Scientist: The target is DNA gyrase subunit A from Streptomyces, possibly just one domain of it.

Target sequence: MNDSTRSLRQRLHVLDGLLLAIERRHELVDIVSGCESTDMAVHRITARFGVTEPAARVLLDMQFRRLLPQEVDKLRQEAAQLRATLDP

Starting nanobody, numbered sequentially along the chain: QVQLQESGGGLVQAGGSLRLSCAASGITLSTLIAAWYRQTPGKQRERIAIILSSGVISYVDSVKGRFTISRDDAKNTMYLQMNSLIPEDTAVYYCNLKRALPGGSEDFWGRGTQVTVSS

The two are predicted to dock like this:
Amino acid sequence: MNDSTRSLRQRLHVLDGLLLAIERRHELVDIVSGCESTDMAVHRITARFGVTEPAARVLLDMQFRRLLPQEVDKLRQEAAQLRATLDP
Amino acid sequence: QVQLQESGGGLVQAGGSLRLSCAASGITLSTLIAAWYRQTPGKQRERIAIILSSGVISYVDSVKGRFTISRDDAKNTMYLQMNSLIPEDTAVYYCNLKRALPGGSEDFWGRGTQVTVSS
């Protein structure tokens, strides 16, 4: 179970990061628009949002359609299911 | 009334294949966490495969590459395709559906189906 559990925990981390970024979307936009490079943006996102570099790259590439309430609900549902799976 | 019915178990020679089915009634499988567990006498039940409503799938290492979980939403049924079976796979296999709730979860279990792998 170790490798598969780690994969699910990594996915939960990314989903929580996306939900946080959606909640603090103005802050995310301000960070990115003030950066001269992808590497700078990734670094600032990791520091401000407390996420890993892979998660920060997902946040940087987030499509605006994820802001739709239906899409946010899907992210919340999957995160809830991951928590129920990882913490039985 | 929620009912889960496993089928497809039985006796098979090592190296063989079986396909388990779990038909659900009284609950919609596609919106839940669906999983297969197995248990040998004297040991705790082990979750071996899981599929989330989103379609995310995970396996334990001992079955990865040999077992495939899937579901058919139209039939409200999930499956476990078991290939390259070994005697260590001998166990009672259970289907499980879990609803994530605020502060916990709600579990539904089948009765189980015996799989016996002979050498």

The structures and outcomes we discuss are computed rather than measured, so real binding may differ.

The first trial puts arginine in place of the nanobody's Ser53, a CDR2 residue that hydrogen bonds to the target's Gln81 in two ways, one involving backbone. What happens?

Colleague: It is predicted to impair binding severely. No reliable complex emerges, probably because arginine is too long for a spot where serine bonds at close range.

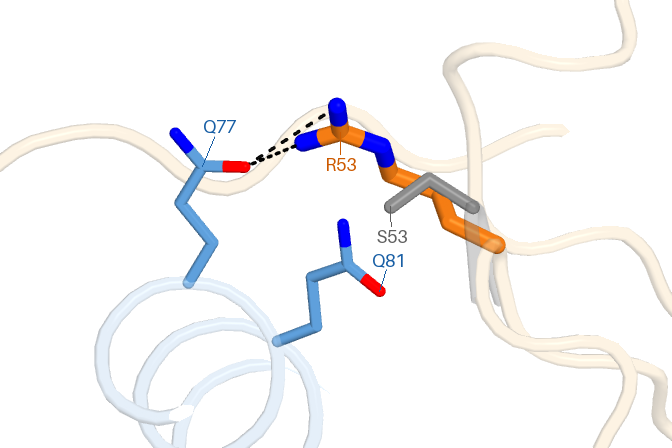
Arginine in place of Ser53 near the target's Gln77 and Gln81, with the old side chain gray, the new one orange and target residues blue. The close-ups each come from a single predicted structure, whose polar contacts are dashed; the discussion ignores those that don't recur across predictions.

Scientist: What about alanine in place of Ser58, which rests against the target's Leu8 from CDR2?

Colleague: The predicted effect is neutral. Alanine touches the target's Ser4 and Leu8, and the binder's Lys64 gains a salt bridge to the target's Asp3. The hydroxyl seems dispensable, and the starting design remains the template for further replacements.

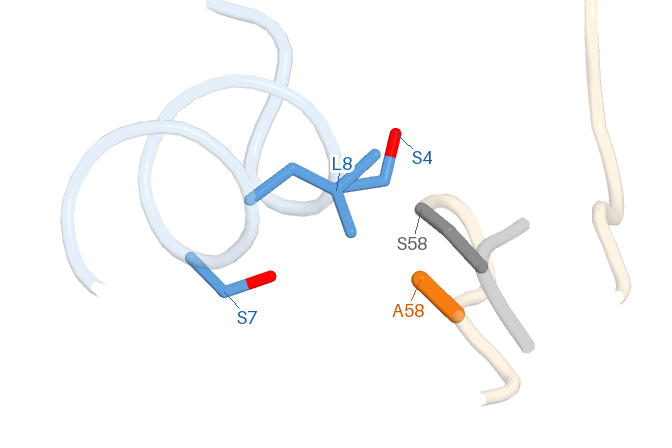
Alanine in place of Ser58, with the target's Ser4, Ser7 and Leu8.

Scientist: Take tyrosine in place of Leu32, arginine in place of Ile50 and glutamate in place of Val56. On the target, Leu32 grazes Gln81, Ile50 contacts Thr85 and Val56 contacts Arg11.

Colleague: Together they are predicted to be strongly deleterious. Without a dependable binding position, the cause is unclear, though two nonpolar contacts becoming charged may contribute.

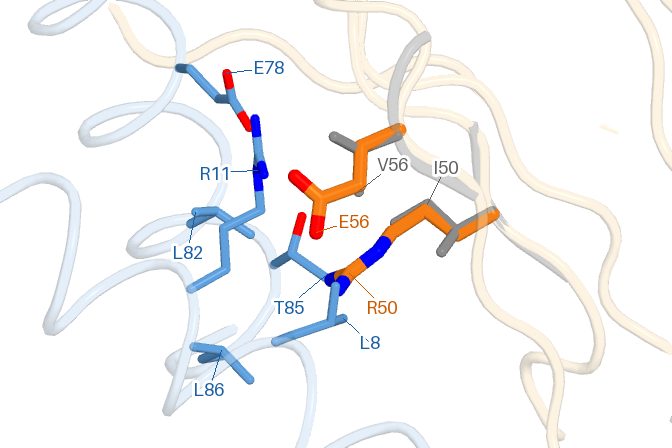
Glutamate in place of Val56 and arginine in place of Ile50, laid onto the template's pose near the target's Leu8, Arg11, Glu78 and Thr85.

Scientist: And valine in place of Ile33, the CDR1 residue lying against the target's Gln81?

Colleague: That is predicted to improve binding, and it becomes the template. Valine keeps the contact. The binder's Leu52 gains packing against the target's Glu78 while Ser54 loses it, and the binder's Lys98 reaches the target's Thr85. One less carbon may let the surfaces settle together better.

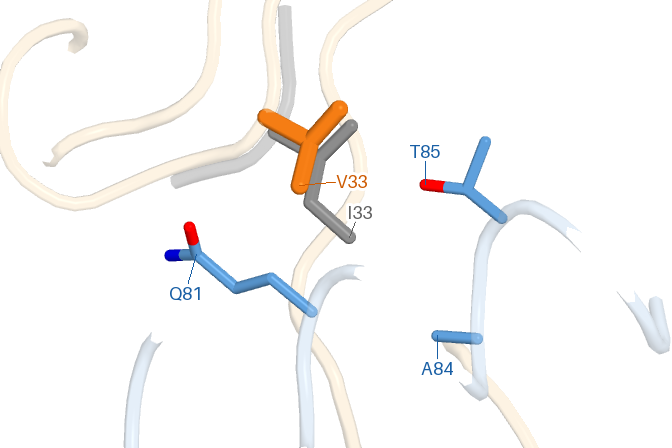
Valine in place of Ile33, with the target's Gln81, Ala84 and Thr85.

Scientist: Next come arginine in place of Val56, phenylalanine in place of Ser58 and threonine in place of Lys98. Val56 meets the target's Arg11, Ser58 now hydrogen bonds to its Ser4 and touches its Leu8, and Lys98, in CDR3, lies across its Ala84 and Thr85.

Colleague: The combination is predicted to be deleterious. Arginine forms a salt bridge with the target's Glu78 but sits beside its positive Arg11. Phenylalanine spreads over the target's Ser7, Leu8, Arg11 and Leu82, while threonine hardly reaches its Ala84. Charge repulsion or lost CDR3 packing could outweigh the gains.

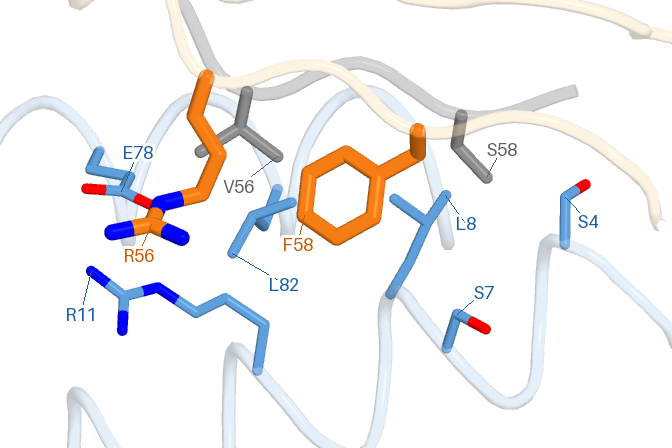
Phenylalanine in place of Ser58 and arginine in place of Val56, with the target's Ser7, Leu8, Arg11, Glu78 and Leu82.

Scientist: How does phenylalanine fare in place of Leu32, which only brushes the target's Gln81?

Colleague: Binding is predicted to be greatly impaired. The ring finds no lasting target contact, and the binder's Ala100 loses its packing on the target's Gln81. An aromatic side chain may disturb the neighboring loops.

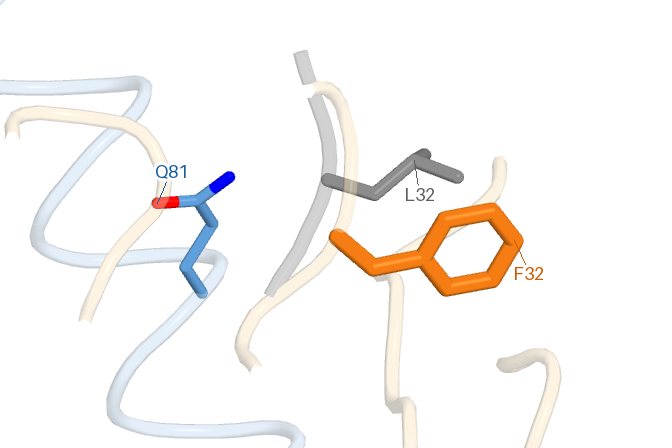
Phenylalanine in place of Leu32, with the target's Gln81.

Scientist: Suppose we have tyrosine in place of Ser58, the residue next to the target's Ser4 and Leu8.

Colleague: The prediction is deleterious. Tyrosine covers the target's Ser7, Leu8 and Arg11, but the hydrogen bond to its Ser4 goes. The binder's Val56 leaves the target's Arg11, and Arg47 takes over from Ile50 against the target's Thr85. The ring seems to displace its neighbors' contacts.

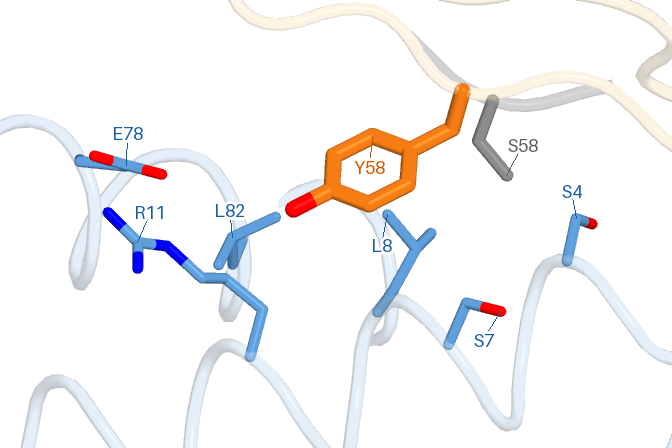
Tyrosine in place of Ser58, with the target's Ser4, Ser7, Leu8 and Arg11.

Scientist: What of methionine in place of Leu32, with its faint contact to the target's Gln81?

Colleague: This is predicted to be neutral, so the template stays. Methionine makes the same marginal contact, and its flexible chain presumably fits where a rigid ring does not.

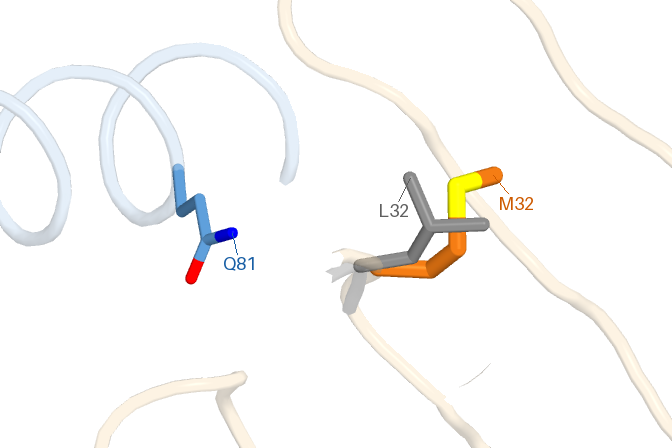
Methionine in place of Leu32, with the target's Gln81.

Scientist: And aspartate in place of Ser58, which bonds to the target's Ser4 and leans on its Leu8?

Colleague: Predicted binding is essentially unchanged, and it isn't carried forward. Aspartate keeps both interactions and adds packing against the target's Ser4. Given the alanine result, compact size seems to matter more here than polarity.

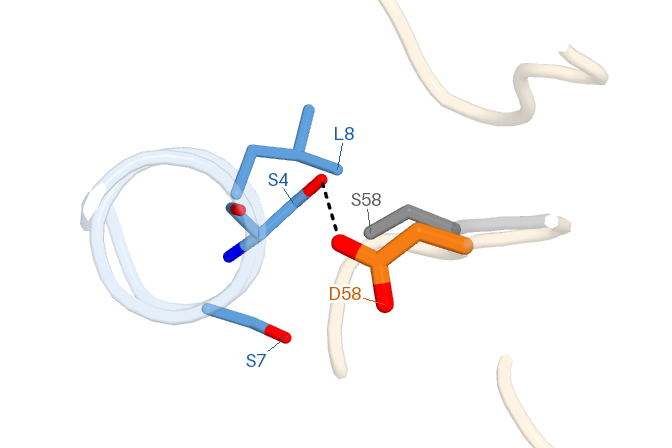
Aspartate in place of Ser58, with the target's Ser4, Ser7 and Leu8.

Scientist: Now consider valine in place of Lys98, which spans the target's Ala84 and Thr85.

Colleague: Valine is predicted to impair binding. Like threonine, it scarcely meets the target's Ala84 and misses its Thr85. Lysine's long chain probably provides reach that a short, branched one lacks.

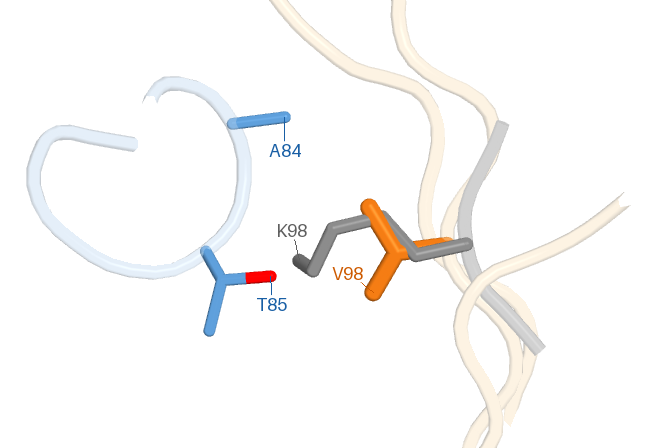
Valine in place of Lys98, with the target's Ala84 and Thr85.

Scientist: This trial has phenylalanine in place of Ser53, isoleucine in place of Ser58 and phenylalanine in place of Tyr59. The serines hydrogen bond to the target's Gln81 and Ser4 respectively, and Tyr59 just skims that Ser4.

Colleague: A strongly deleterious effect is predicted, and the model cannot place the nanobody with confidence. Bulk at binder position 53 is a suspect, as with arginine, but the three effects can't be separated.

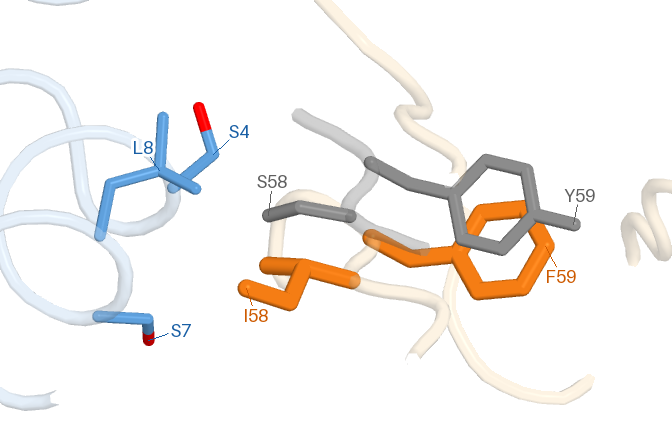
Isoleucine in place of Ser58 and phenylalanine in place of Tyr59, with the target's Ser4, Ser7 and Leu8.

Scientist: What about leucine in place of Ile50, threonine in place of Ser53 and histidine in place of Ser54? Ile50 touches the target's Leu8 and Thr85, while the serines hydrogen bond to its Gln81 and Glu78 respectively.

Colleague: They are predicted to impair binding sharply. Leucine retains only a trace of contact with the target's Leu8, and histidine bonds to its Gln77 instead of Glu78. Threonine holds on to the target's Gln81, but the binder's Thr31 loses its backbone hydrogen bond there. Any of these losses could contribute.

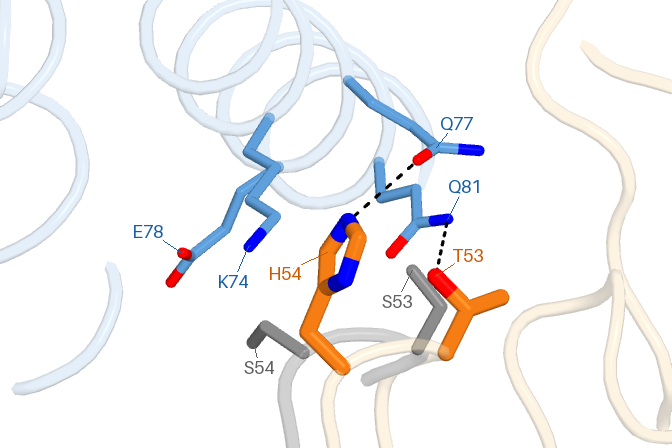
Threonine in place of Ser53 and histidine in place of Ser54, with the target's Gln77, Glu78 and Gln81.

Scientist: Then take asparagine in place of Leu32, valine in place of Leu52 and tryptophan in place of Val56. On the target, Leu32 grazes Gln81, Leu52 contacts Glu78 and Leu82, and Val56 contacts Arg11.

Colleague: The set is predicted to be beneficial, and all three enter the template. Tryptophan lies across the target's Ser7, Leu8, Arg11 and Leu82. Valine keeps only the target's Glu78, and asparagine remains peripheral. The binder's Ser58 largely lets go of the target's Ser4 and Leu8, and Ala100 leaves the target's Ala80. A broad ring plausibly suits those leucines and the arginine's flat end, with valine making room, but no replacement can take the credit alone.

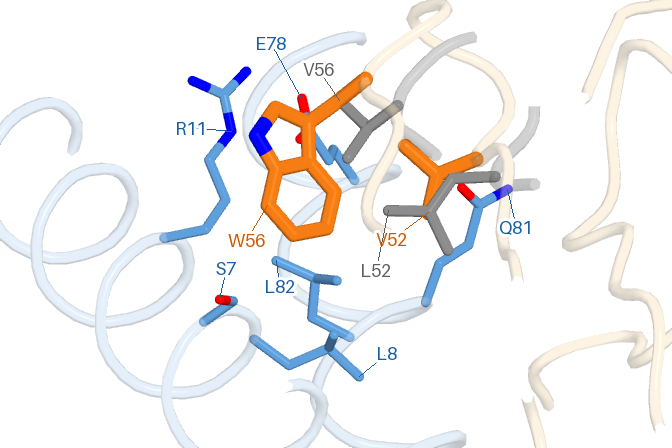
Tryptophan in place of Val56 and valine in place of Leu52, with the target's Ser7, Leu8, Arg11, Glu78 and Leu82.

Scientist: How about histidine in place of Thr31, threonine in place of Val33 and leucine in place of Lys98? Thr31 makes a backbone hydrogen bond to the target's Gln81, Val33 packs against that glutamine, and Lys98 covers the target's Ala84 and Thr85.

Colleague: Here binding is predicted to be badly impaired, with no trustworthy arrangement of the two proteins. Altering two partners of the target's Gln81 while shortening the lysine may be too much at once.

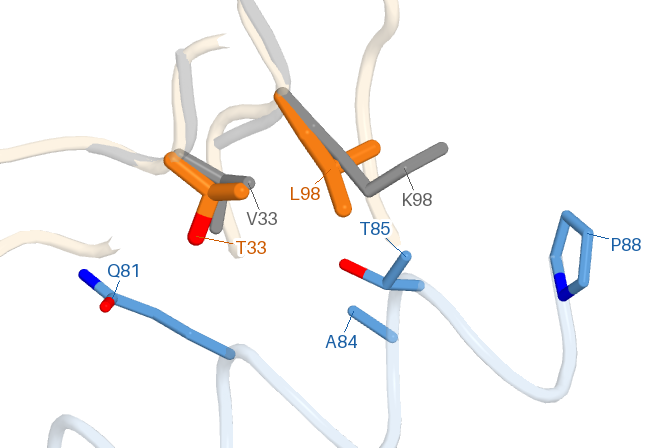
Leucine in place of Lys98 and threonine in place of Val33, laid onto the template's pose near the target's Gln81, Ala84 and Thr85.

Scientist: What does threonine in place of Ser53 do alone, given the serine's hydrogen bonds to the target's Gln81?

Colleague: It is predicted to be highly deleterious. Threonine preserves those bonds and adds packing, yet the binder's Thr31 again loses its backbone bond to the target's Gln81. Even one extra methyl group apparently upsets this arrangement.

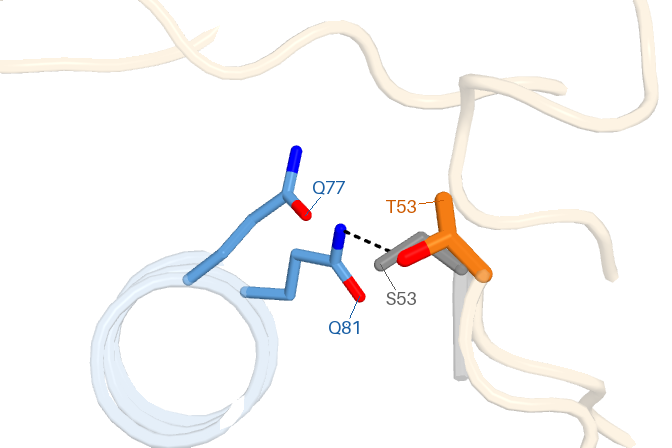
Threonine in place of Ser53, with the target's Gln77 and Gln81.

Scientist: And aspartate in place of Ser54, which hydrogen bonds to the target's Glu78?

Colleague: That is predicted to impair binding heavily. No credible complex forms, likely because a hydrogen bond donor becomes a negative charge facing another negative charge.

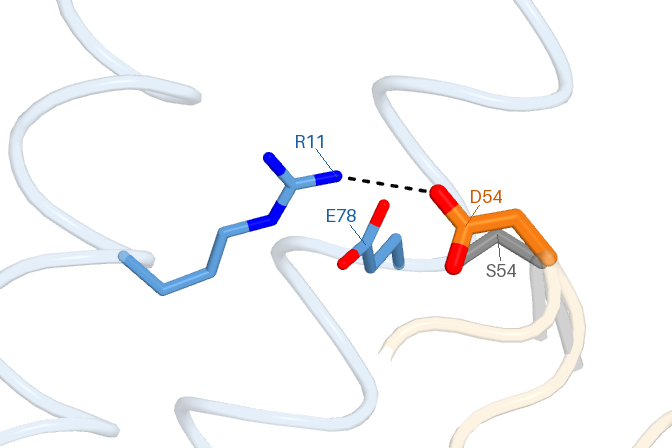
Aspartate in place of Ser54, with the target's Arg11 and Glu78.

Scientist: Consider valine in place of Thr31, the CDR1 residue with a backbone hydrogen bond to the target's Gln81.

Colleague: The replacement is predicted to be deleterious. That bond survives, so the contacts don't explain the result.

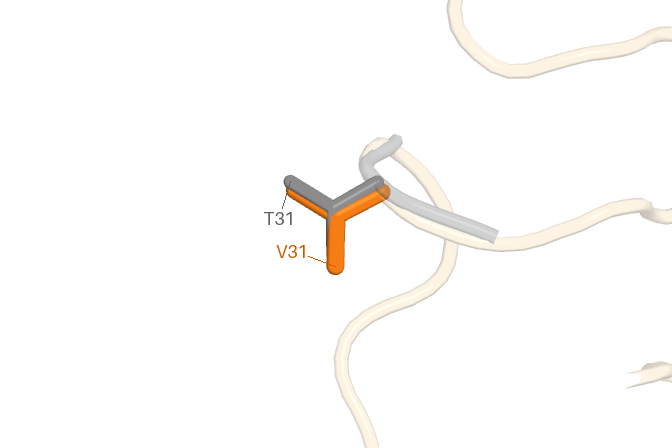
Valine in place of Thr31, with no target residue near enough to be drawn.

Scientist: Another trial combines serine in place of Ile50, leucine in place of Ser54 and threonine in place of Ser58. Ile50 rests on the target's Leu8, Ser54 bonds to its Glu78, and Ser58 now only brushes its Ser7 and Leu8.

Colleague: Predicted binding is severely impaired, and the nanobody's placement is uncertain. Giving up both a hydrophobic contact and a hydrogen bond is a plausible cause.

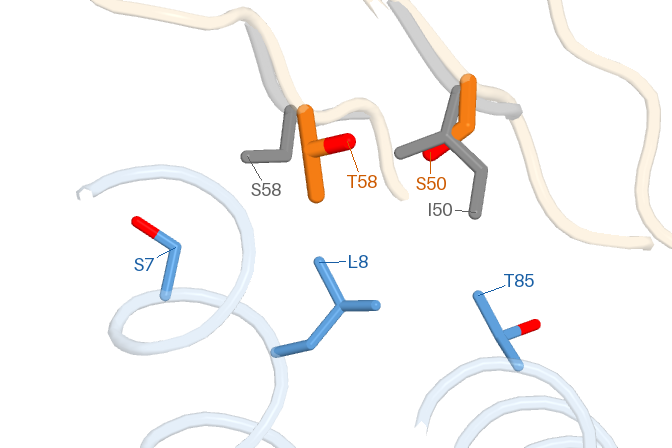
Threonine in place of Ser58 and serine in place of Ile50, laid onto the template's pose near the target's Ser7, Leu8 and Thr85.

Scientist: What about tyrosine in place of Asn32, glutamate in place of Val33 and threonine in place of Ser58? Asn32 skims the target's Gln81, Val33 presses against it, and Ser58 lightly touches the target's Ser7 and Leu8.

Colleague: These are predicted to be very deleterious, leaving no convincing complex. A ring at binder position 32 echoes the phenylalanine trial, and glutamate may bury a charge, though neither is isolated here.

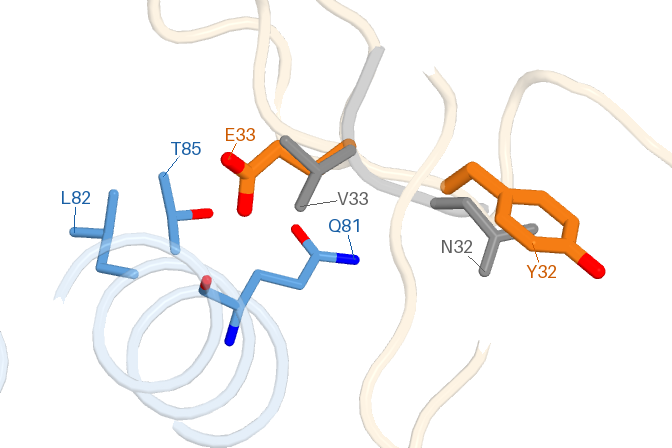
Glutamate in place of Val33 and tyrosine in place of Asn32, laid onto the template's pose near the target's Gln81, Leu82 and Thr85.

Scientist: Which design comes out best overall?

Colleague: The one with asparagine in place of Leu32, valine in place of Ile33, valine in place of Leu52 and tryptophan in place of Val56. It is predicted to bind far better than the start, with a confidently modelled interface.

Its sequence is: QVQLQESGGGLVQAGGSLRLSCAASGITLSTNVAAWYRQTPGKQRERIAIIVSSGWISYVDSVKGRFTISRDDAKNTMYLQMNSLIPEDTAVYYCNLKRALPGGSEDFWGRGTQVTVSS

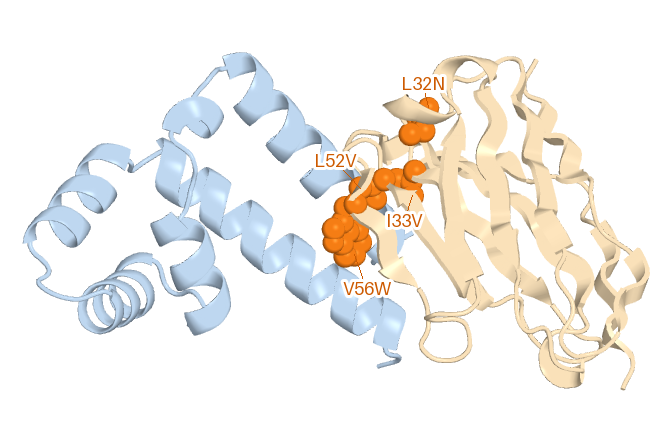
The whole final complex, with the target pale blue, the binder pale orange and the side chains that differ from the start as orange spheres.

Scientist: So what does this target want from a binder?

Colleague: The predictions favor a close fit around the target's Gln81: the binder's Ser53 and Thr31 for hydrogen bonds, and the small Val33 and Ala100 for packing. They favor Ser54 as a donor to the target's Glu78, and the long Lys98 across the target's Ala84 and Thr85.

For the target's Ser7, Leu8, Arg11 and Leu82, the favored combination is a broad Trp56 with a compact Val52, plus the hydrophobic Ile50 against that Leu8. At the edge, the binder's framework Val60 and Asp61 meet the target's Asp3, although the two aspartates share a charge.

On the binder, the predictions argue against anything larger than serine at 53, a negative charge at 54, aromatic rings at 32 or 58, valine at 31 and short, branched side chains at 98. Extra contacts are not favored when they cost the existing hydrogen bonds to the target's Gln81.